The target is a bacterial FeoA domain protein.

Target sequence: MANNISLSTLHAGEKGTVVSISQDSRLRRRFFDLGIIPGTVIECIQQSALGDPTAYLIREAVIAIRSEDADCIQVDLV

Starting nanobody, numbered sequentially along the chain: EVQLVESGGGQVETGGSLRLSCQASGSTSSIHFMAWFRQRPGKEREFVATINIEDGGTTYGSSVKGRFTISRDNAKSTVYLQMNSLKPEDTAVYYCYAVGLFEQSWGQGTQVTVSS

Modelled complex:
Amino acid sequence: MANNISLSTLHAGEKGTVVSISQDSRLRRRFFDLGIIPGTVIECIQQSALGDPTAYLIREAVIAIRSEDADCIQVDLV
Amino acid sequence: EVQLVESGGGQVETGGSLRLSCQASGSTSSIHFMAWFRQRPGKEREFVATINIEDGGTTYGSSVKGRFTISRDNAKSTVYLQMNSLKPEDTAVYYCYAVGLFEQSWGQGTQVTVSS
């Protein structure tokens, strides 16, 4: 089991439970508004052909996040 | 702004098929993925399917995999949900959903009713 890893390292079908969001993230508030907070389960759905952005399933929504922003979200692999 | 209009809902018997359509208009160049969600009676909305608009890659929820197919028509800014082998538990309001980096848009929903 991998713990405290970057969200951007998840492959399609994998899930992570949010541990923290970097205080340096320019999108920290927006992530909170989208429900991305410690304890939230995020599933990697699929990656774009060019590698960015990646679609993630978060409860009742699909969110597209670029890898540079996903790097700011740490998760425990489920 | 992106506007989404669903169509194709209706009543169908168990084992039957139905095709939903969702036409996107407005600022559609910002859309990376299109998705379908559904809300069954008394349940929260649940993920059904998504398609990457650029490369056509698709992903399905486990309860519909093998029975439903999401597809796109690039010229019409339209995505489809082909629903086969329908079951009473597929009865729900189906919502089209557009995914951009910082923007998301929902359609108004279309009712699908599967009779036993």
């Amino acid at each position: 089991m991998a713990n405290n890893i970057s969200l951007s390292t998840l492959h399609a079908g994998e899930k992570g439970t949010v541990v923290s969001i970097s205080q340096d993230s320019r999108l920290r508030r927006r992530f909170f508004d989208l429900g991305i907070i410690p304890g939230t389960v995020i599933e990697c759905i699929q990656q774009s052909a060019l590698g960015d952005p990646t679609a993630y399933l978060i409860r009742e929504a699909v969110i597209a996040i670029r890898s540079e922003d996903a790097d700011c979200i740490q998760v425990d692999l489920v | 702004e992106v506007q989404l209009v669903e169509s194709g809902g209706g009543q169908v018997e168990t084992g039957g098929s139905l095709r939903l359509s969702c036409q996107a208009s407005g600022s559609t160049s910002s859309i990376h993925f299109m998705a379908w969600f559904r809300q069954r009676p008394g349940k929260e909305r649940e993920f059904v399917a998504t398609i990457n608009i650029e490369d056509g890659g698709t992903t399905y929820g486990s309860s519909v995999k093998g029975r439903f197919t999401i597809s796109r028509d690039n010229a019409k800014s339209t995505v489809y949900l082909q629903m086969n082998s329908l079951k009473p538990e597929d009865t729900a309001v189906y919502y089209c959903y557009a995914v951009g980096l910082f923007e998301q848009s929902w359609g108004q929903g279309t009712q699908v009713t599967v009779s036993s």

All structures and changes in binding described here are computed predictions, not measurements.

## Trial 1: position 102

The predicted binding outcome for F102→Y in CDR3, compared with the starting design, is a gain. The phenylalanine rests against target L27 and R30. Tyrosine keeps those contacts, extends to target F31 and I65, and hydrogen-bonds to D69 and the R66 backbone, while its own backbone bonds to R30. A hydroxyl probably suits this site because polar partners border its hydrophobic surface. Y102 is carried forward.

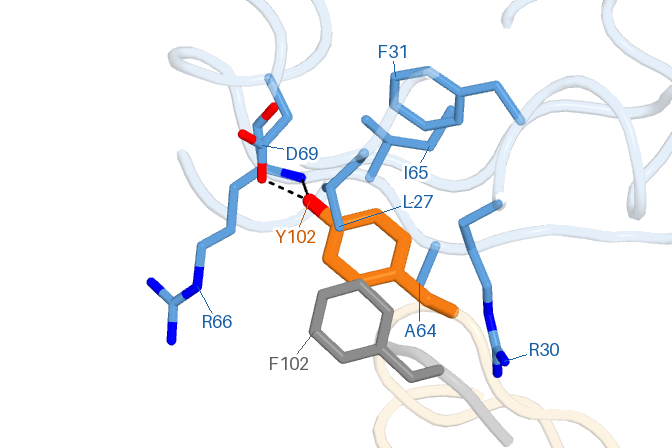
F102→Y beside target L27, R30, F31, R66 and D69, with the old side chain gray, the new one orange and target residues blue. Each close-up shows one of several predicted models, with close polar atoms joined by dashes; some don't hold up in repeat predictions, and the text doesn't count them.

## Trial 2: positions 33, 57, 100 and 102

It is F33→N/G57→S/G100→D/Y102→L that comes next: predicted binding worsens sharply. In CDR1, asparagine hydrogen-bonds to target Q46 but gives up the ring's contacts with T54, A55 and A64. Binder S57 preserves a backbone bond, and D100 finds no lasting partner. The leucine reaches target L34 and I63 but cannot make tyrosine's bonds to D69 and R66. No single swap can be blamed, and none is kept.

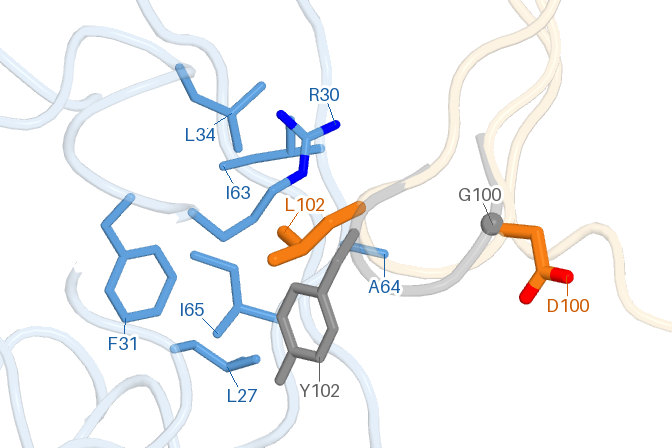
Y102→L and G100→D, with target L27, R30, F31, L34 and I63.

## Trial 3: position 55

D55→I in CDR2 is expected to weaken the complex with the target. Aspartate lies against target A49 and hydrogen-bonds to its backbone. Isoleucine has no polar group to offer this loop and only grazes target S48. The neighboring binder N52 also loses its bonds to target Q46 and S48, suggesting that the aspartate helps position this part of CDR2. D55 stays.

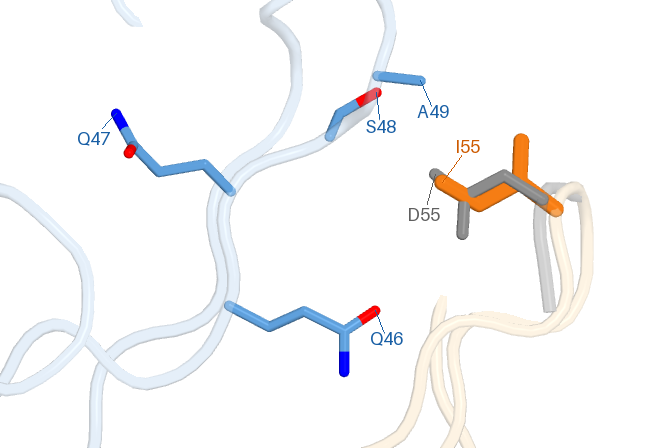
D55→I near target S48 and A49.

## Trial 4: position 99

Against the running best, the predicted outcome for V99→M in CDR3 is a loss. Valine sits on the target strand at V62, I63 and A64. Methionine retains the last two but leaves V62, and binder Y97 and L101 lose contact with target A61 and A64, respectively. The longer side chain may fit poorly where the chains lie close. Valine is retained.

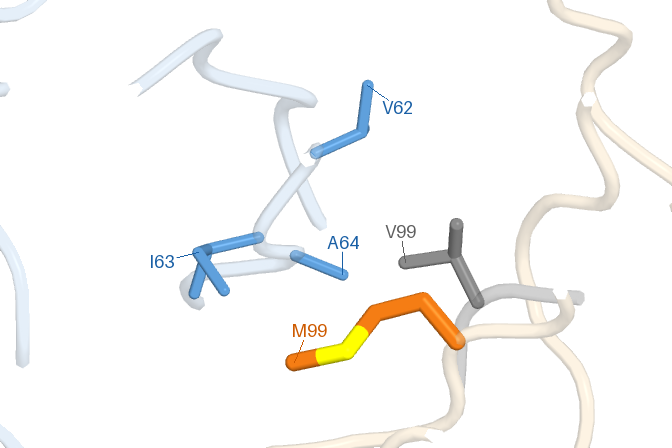
V99→M against target V62, I63 and A64.

## Trial 5: position 100

With G100→A in CDR3, predicted binding holds about level. Glycine only brushes target A64, and alanine does the same. The added methyl group apparently finds no surface to bury, so the running best keeps its glycine.

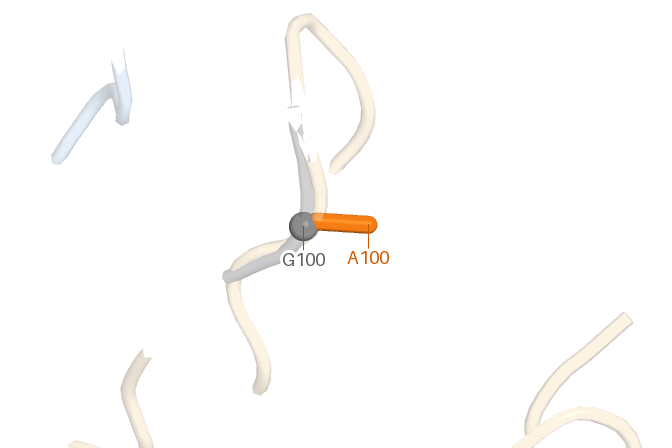
G100→A, with no target residue close enough to be drawn.

## Trial 6: position 101

L101→Y in CDR3 is expected to leave the complex essentially unchanged. Leucine touches target P53, A64 and R66. Tyrosine keeps P53 and R66, loses A64 and makes no hydrogen bond. The site seems to accept a ring without rewarding it, and L101 remains.

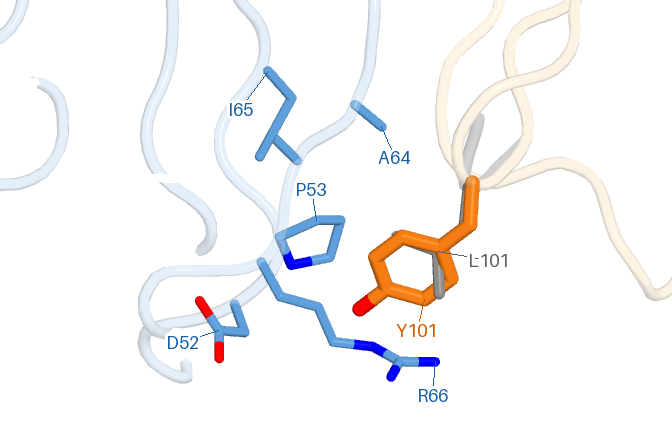
L101→Y among target P53, A64 and R66.

## Trial 7: position 33

The computed outcome for F33→M in CDR1, relative to the running best, is a loss. Phenylalanine spans target Q46, T54, A55 and A64, whereas methionine reaches only Q46 and A55. The bond from binder N52 to target S48 disappears too. A broad, rigid ring probably covers these strands better than a flexible chain, consistent with the contacts asparagine lost in trial 2. F33 stays.

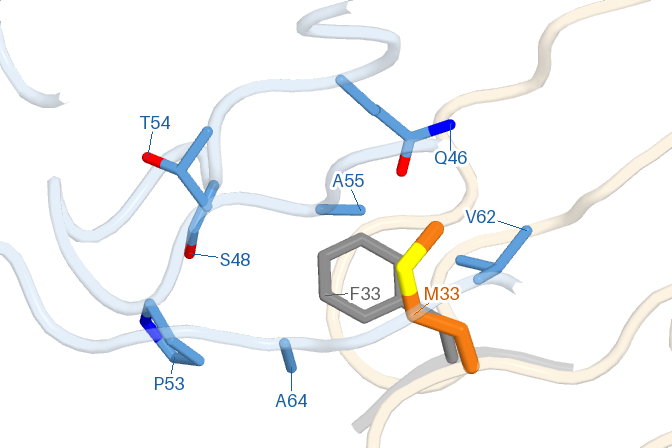
F33→M over target Q46, T54, A55 and A64.

## Trial 8: position 59

For T59→P in CDR2, modelled binding worsens. Threonine hydrogen-bonds to target Q46 and the backbone of I45. Proline touches both residues but bonds to neither, having no hydroxyl or backbone NH. Simple contact seems a poor substitute for hydrogen bonding along this target strand, and the swap is dropped.

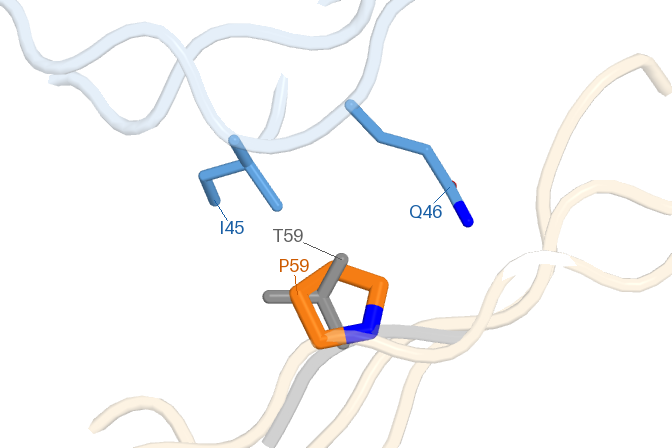
T59→P beside target I45 and Q46.

## Trial 9: position 97

Y97→L in CDR3 is expected to strengthen the complex greatly. Tyrosine contacts target A61 and V62 and hydrogen-bonds to the V62 backbone. Leucine keeps only the nonpolar contact with V62, but its neighbors gain: binder Q104 now bonds to that backbone, and binder W106 meets target A61. The smaller side chain may let them settle closer, so a swap can help even while making fewer contacts itself. L97 joins Y102 in the running best.

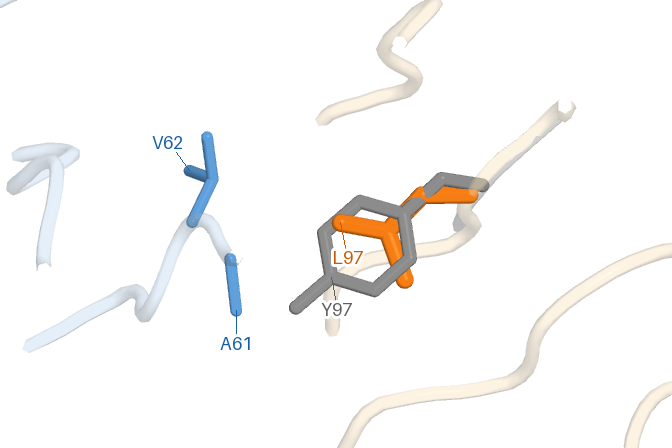
Y97→L against target A61 and V62.

## Trial 10: positions 99, 100, 102 and 104

The predicted outcome for V99→A/G100→A/Y102→Q/Q104→R, all in CDR3, is a gain over the running best. Binder A99 touches only target V62, and A100 scarcely meets the target. Glutamine at 102 gives up tyrosine's bonds to target D69 and R66, but lies against L27, F31 and L34 and keeps the backbone bonds to R30 and A64.

At 104, arginine trades the bond to the target V62 backbone for contact with L34 and I63, plausibly through its long aliphatic stem. Better coverage around target L34 may offset the lost bonds, but the credit cannot be divided. All four swaps are carried forward.

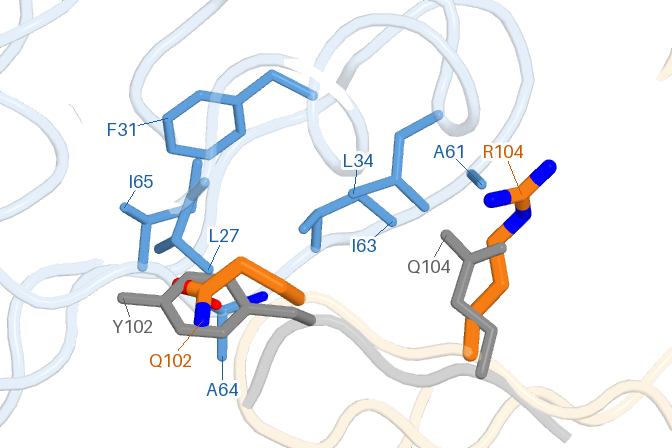
Y102→Q and Q104→R, with target L27, F31, L34, I63 and A64.

## Trial 11: position 104

With R104→Y, computed binding holds roughly steady. Tyrosine covers target L34 and I63 as arginine does and adds A61, while binder A100 gains a backbone bond to target A64. These additions bring no clear benefit, but the tie suggests that covering the hydrophobic patch matters more than carrying a positive charge. R104 remains.

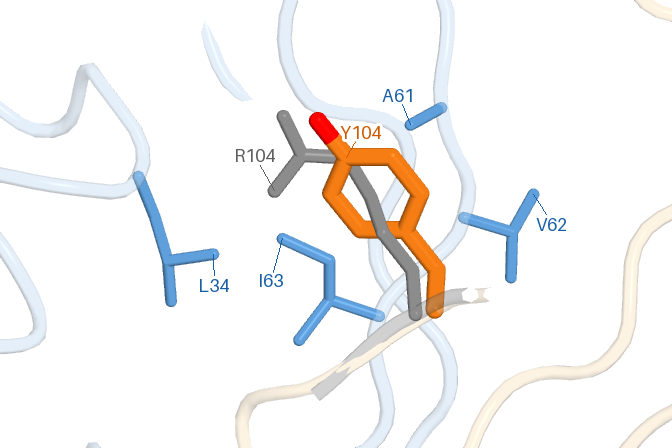
R104→Y beside target L34, A61 and I63.

## Trial 12: position 100

A100→G is expected to leave the complex much as it is. Alanine makes only glancing contact with target A64, while glycine forms a backbone-to-backbone hydrogen bond with it, to no evident advantage. As in trial 5, the two small residues look interchangeable, so alanine probably contributed little to trial 10. The running best keeps A100.

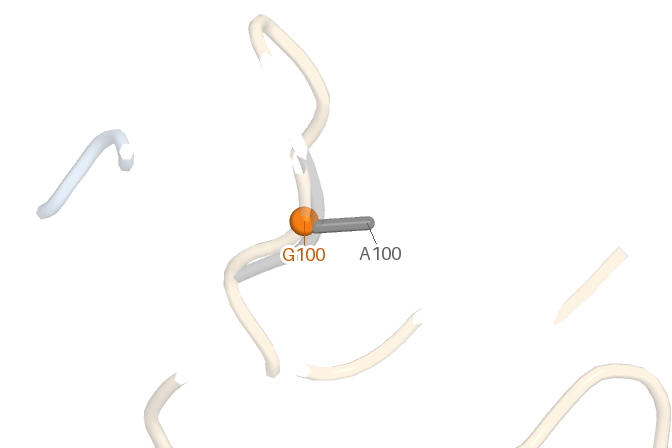
A100→G, with no target residue near enough to appear.

## Trial 13: position 32

The predicted outcome for H32→W in CDR1, set against the running best, is a wash. Either ring rests on target P53, and the larger one finds no further partner. Elsewhere, binder F33 loses touch with P53, and binder R104 comes near the like charge of target R30. Extra aromatic area seems to buy nothing here, so H32 stays.

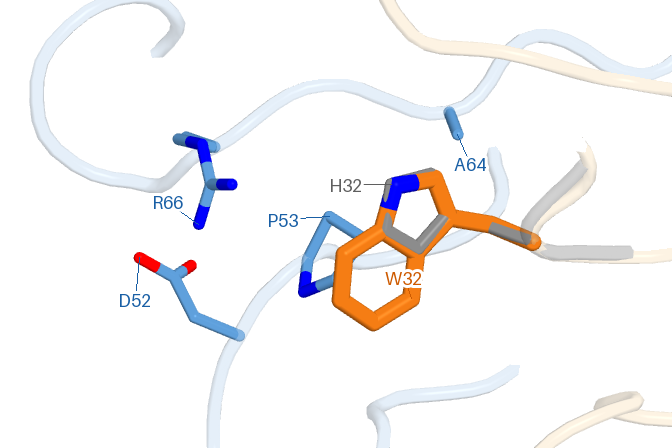
H32→W next to target P53.

## Trial 14: position 102

When Q102→F restores the starting residue, predicted binding worsens. Phenylalanine keeps the contacts with target L27, F31 and L34 and also presses against R30 and D69, but the backbone bond to R30 is lost. A wholly nonpolar ring may sit poorly beside these charged residues, which would also fit its replacement by tyrosine in trial 1. Q102 is retained.

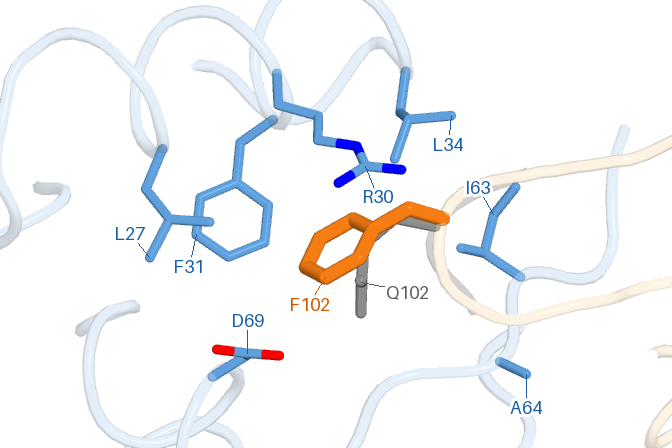
Q102→F among target L27, R30, F31, L34 and D69.

## Trial 15: positions 52, 55, 97 and 100

N52→R/D55→L/L97→Y/A100→L is expected to weaken the complex greatly. In CDR2, arginine exchanges the bond to target S48 for bonds to Q46 and the backbones of Q47 and P53, while L55 loses the hold on target A49. Binder L100 hardly reaches the target. Y97 regains its bond to the target V62 backbone, but binder W106 and R104 lose target A61 and I63, respectively. Trials 3 and 9 make positions 55 and 97 likely contributors, though their shares are unknown. The set is discarded.

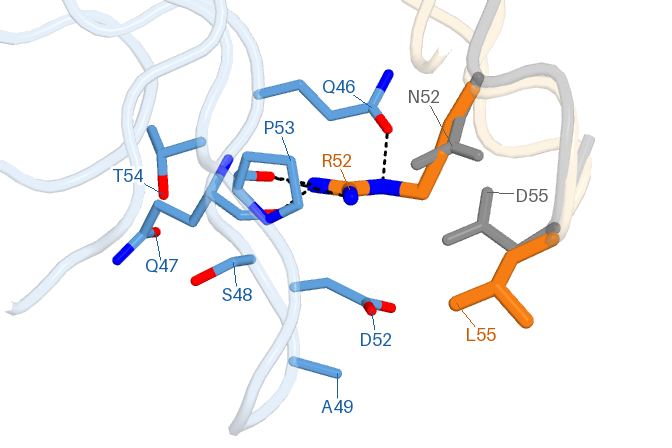
N52→R and D55→L near target Q46, Q47, S48, A49 and P53.

## Trial 16: positions 50, 57, 101 and 102

For T50→N/G57→Y/L101→W/Q102→E, predicted binding falls steeply. Binder N50 still touches target I45. Y57 leans on target Q46 in place of glycine's backbone bond, and the CDR2 bonds to target S48 and A49 vanish. W101 spreads onto target D52 and I65. E102 forms a salt bridge with target R66, but leaves F31 and L34 and approaches the negative D69. Lost bonds and charge repulsion may outweigh the new contacts, though no swap is isolated. None is kept.

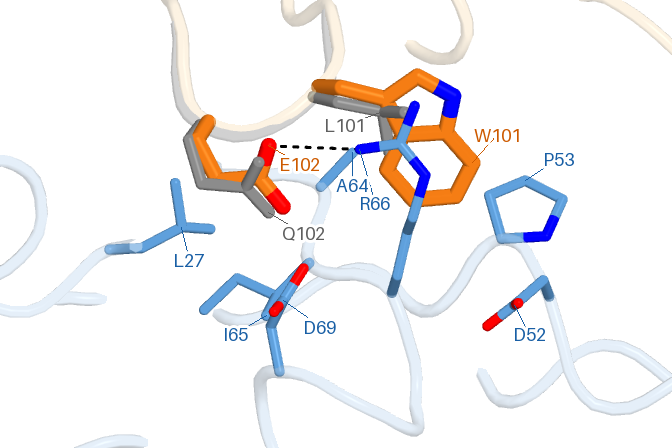
Q102→E and L101→W, with target D52, P53, I65, R66 and D69.

## What the target wants from a binder

The best design overall comes from trial 10 and differs from the start by Y97→L/V99→A/G100→A/F102→Q/Q104→R. It is predicted to bind far better than the starting nanobody, and its interface is modelled with confidence.

Final sequence: EVQLVESGGGQVETGGSLRLSCQASGSTSSIHFMAWFRQRPGKEREFVATINIEDGGTTYGSSVKGRFTISRDNAKSTVYLQMNSLKPEDTAVYYCLAAALQERSWGQGTQVTVSS

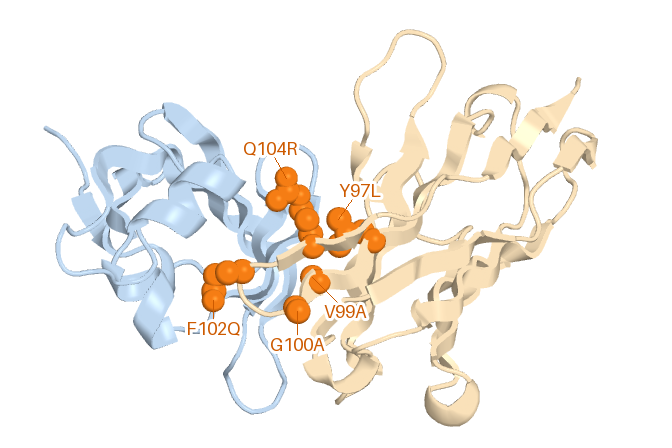
The final complex, with the target pale blue, the binder pale orange and side chains that differ from the start as orange spheres.

The predictions favor close nonpolar coverage of the target's strands. Binder F33 supplies a ring over target T54, A55 and A64, while the untested framework residues F37 and F47 cover target L57 and V62. Near target V62, leucine is much preferred to tyrosine at binder position 97, and the better designs have compact valine or alanine at 99.

Beside the target's L27, F31 and L34, binder position 102 does best with an uncharged, polar-tipped side chain, glutamine or tyrosine. Position 104 accepts arginine or tyrosine across target L34 and I63. In CDR2, the predictions favor keeping D55 and T59, which with N52 and G57 hydrogen-bond along the target from I45 to A49. Glycine and alanine serve equally at binder position 100, and added bulk at 32 or 101 earns nothing on its own.

The predictions argue against methionine at binder position 33 or 99, phenylalanine at 102, and nonpolar replacements for the CDR2 hydrogen-bonding side chains. A negative charge at 102, near target D69, is also suspect, although it appears only alongside other swaps.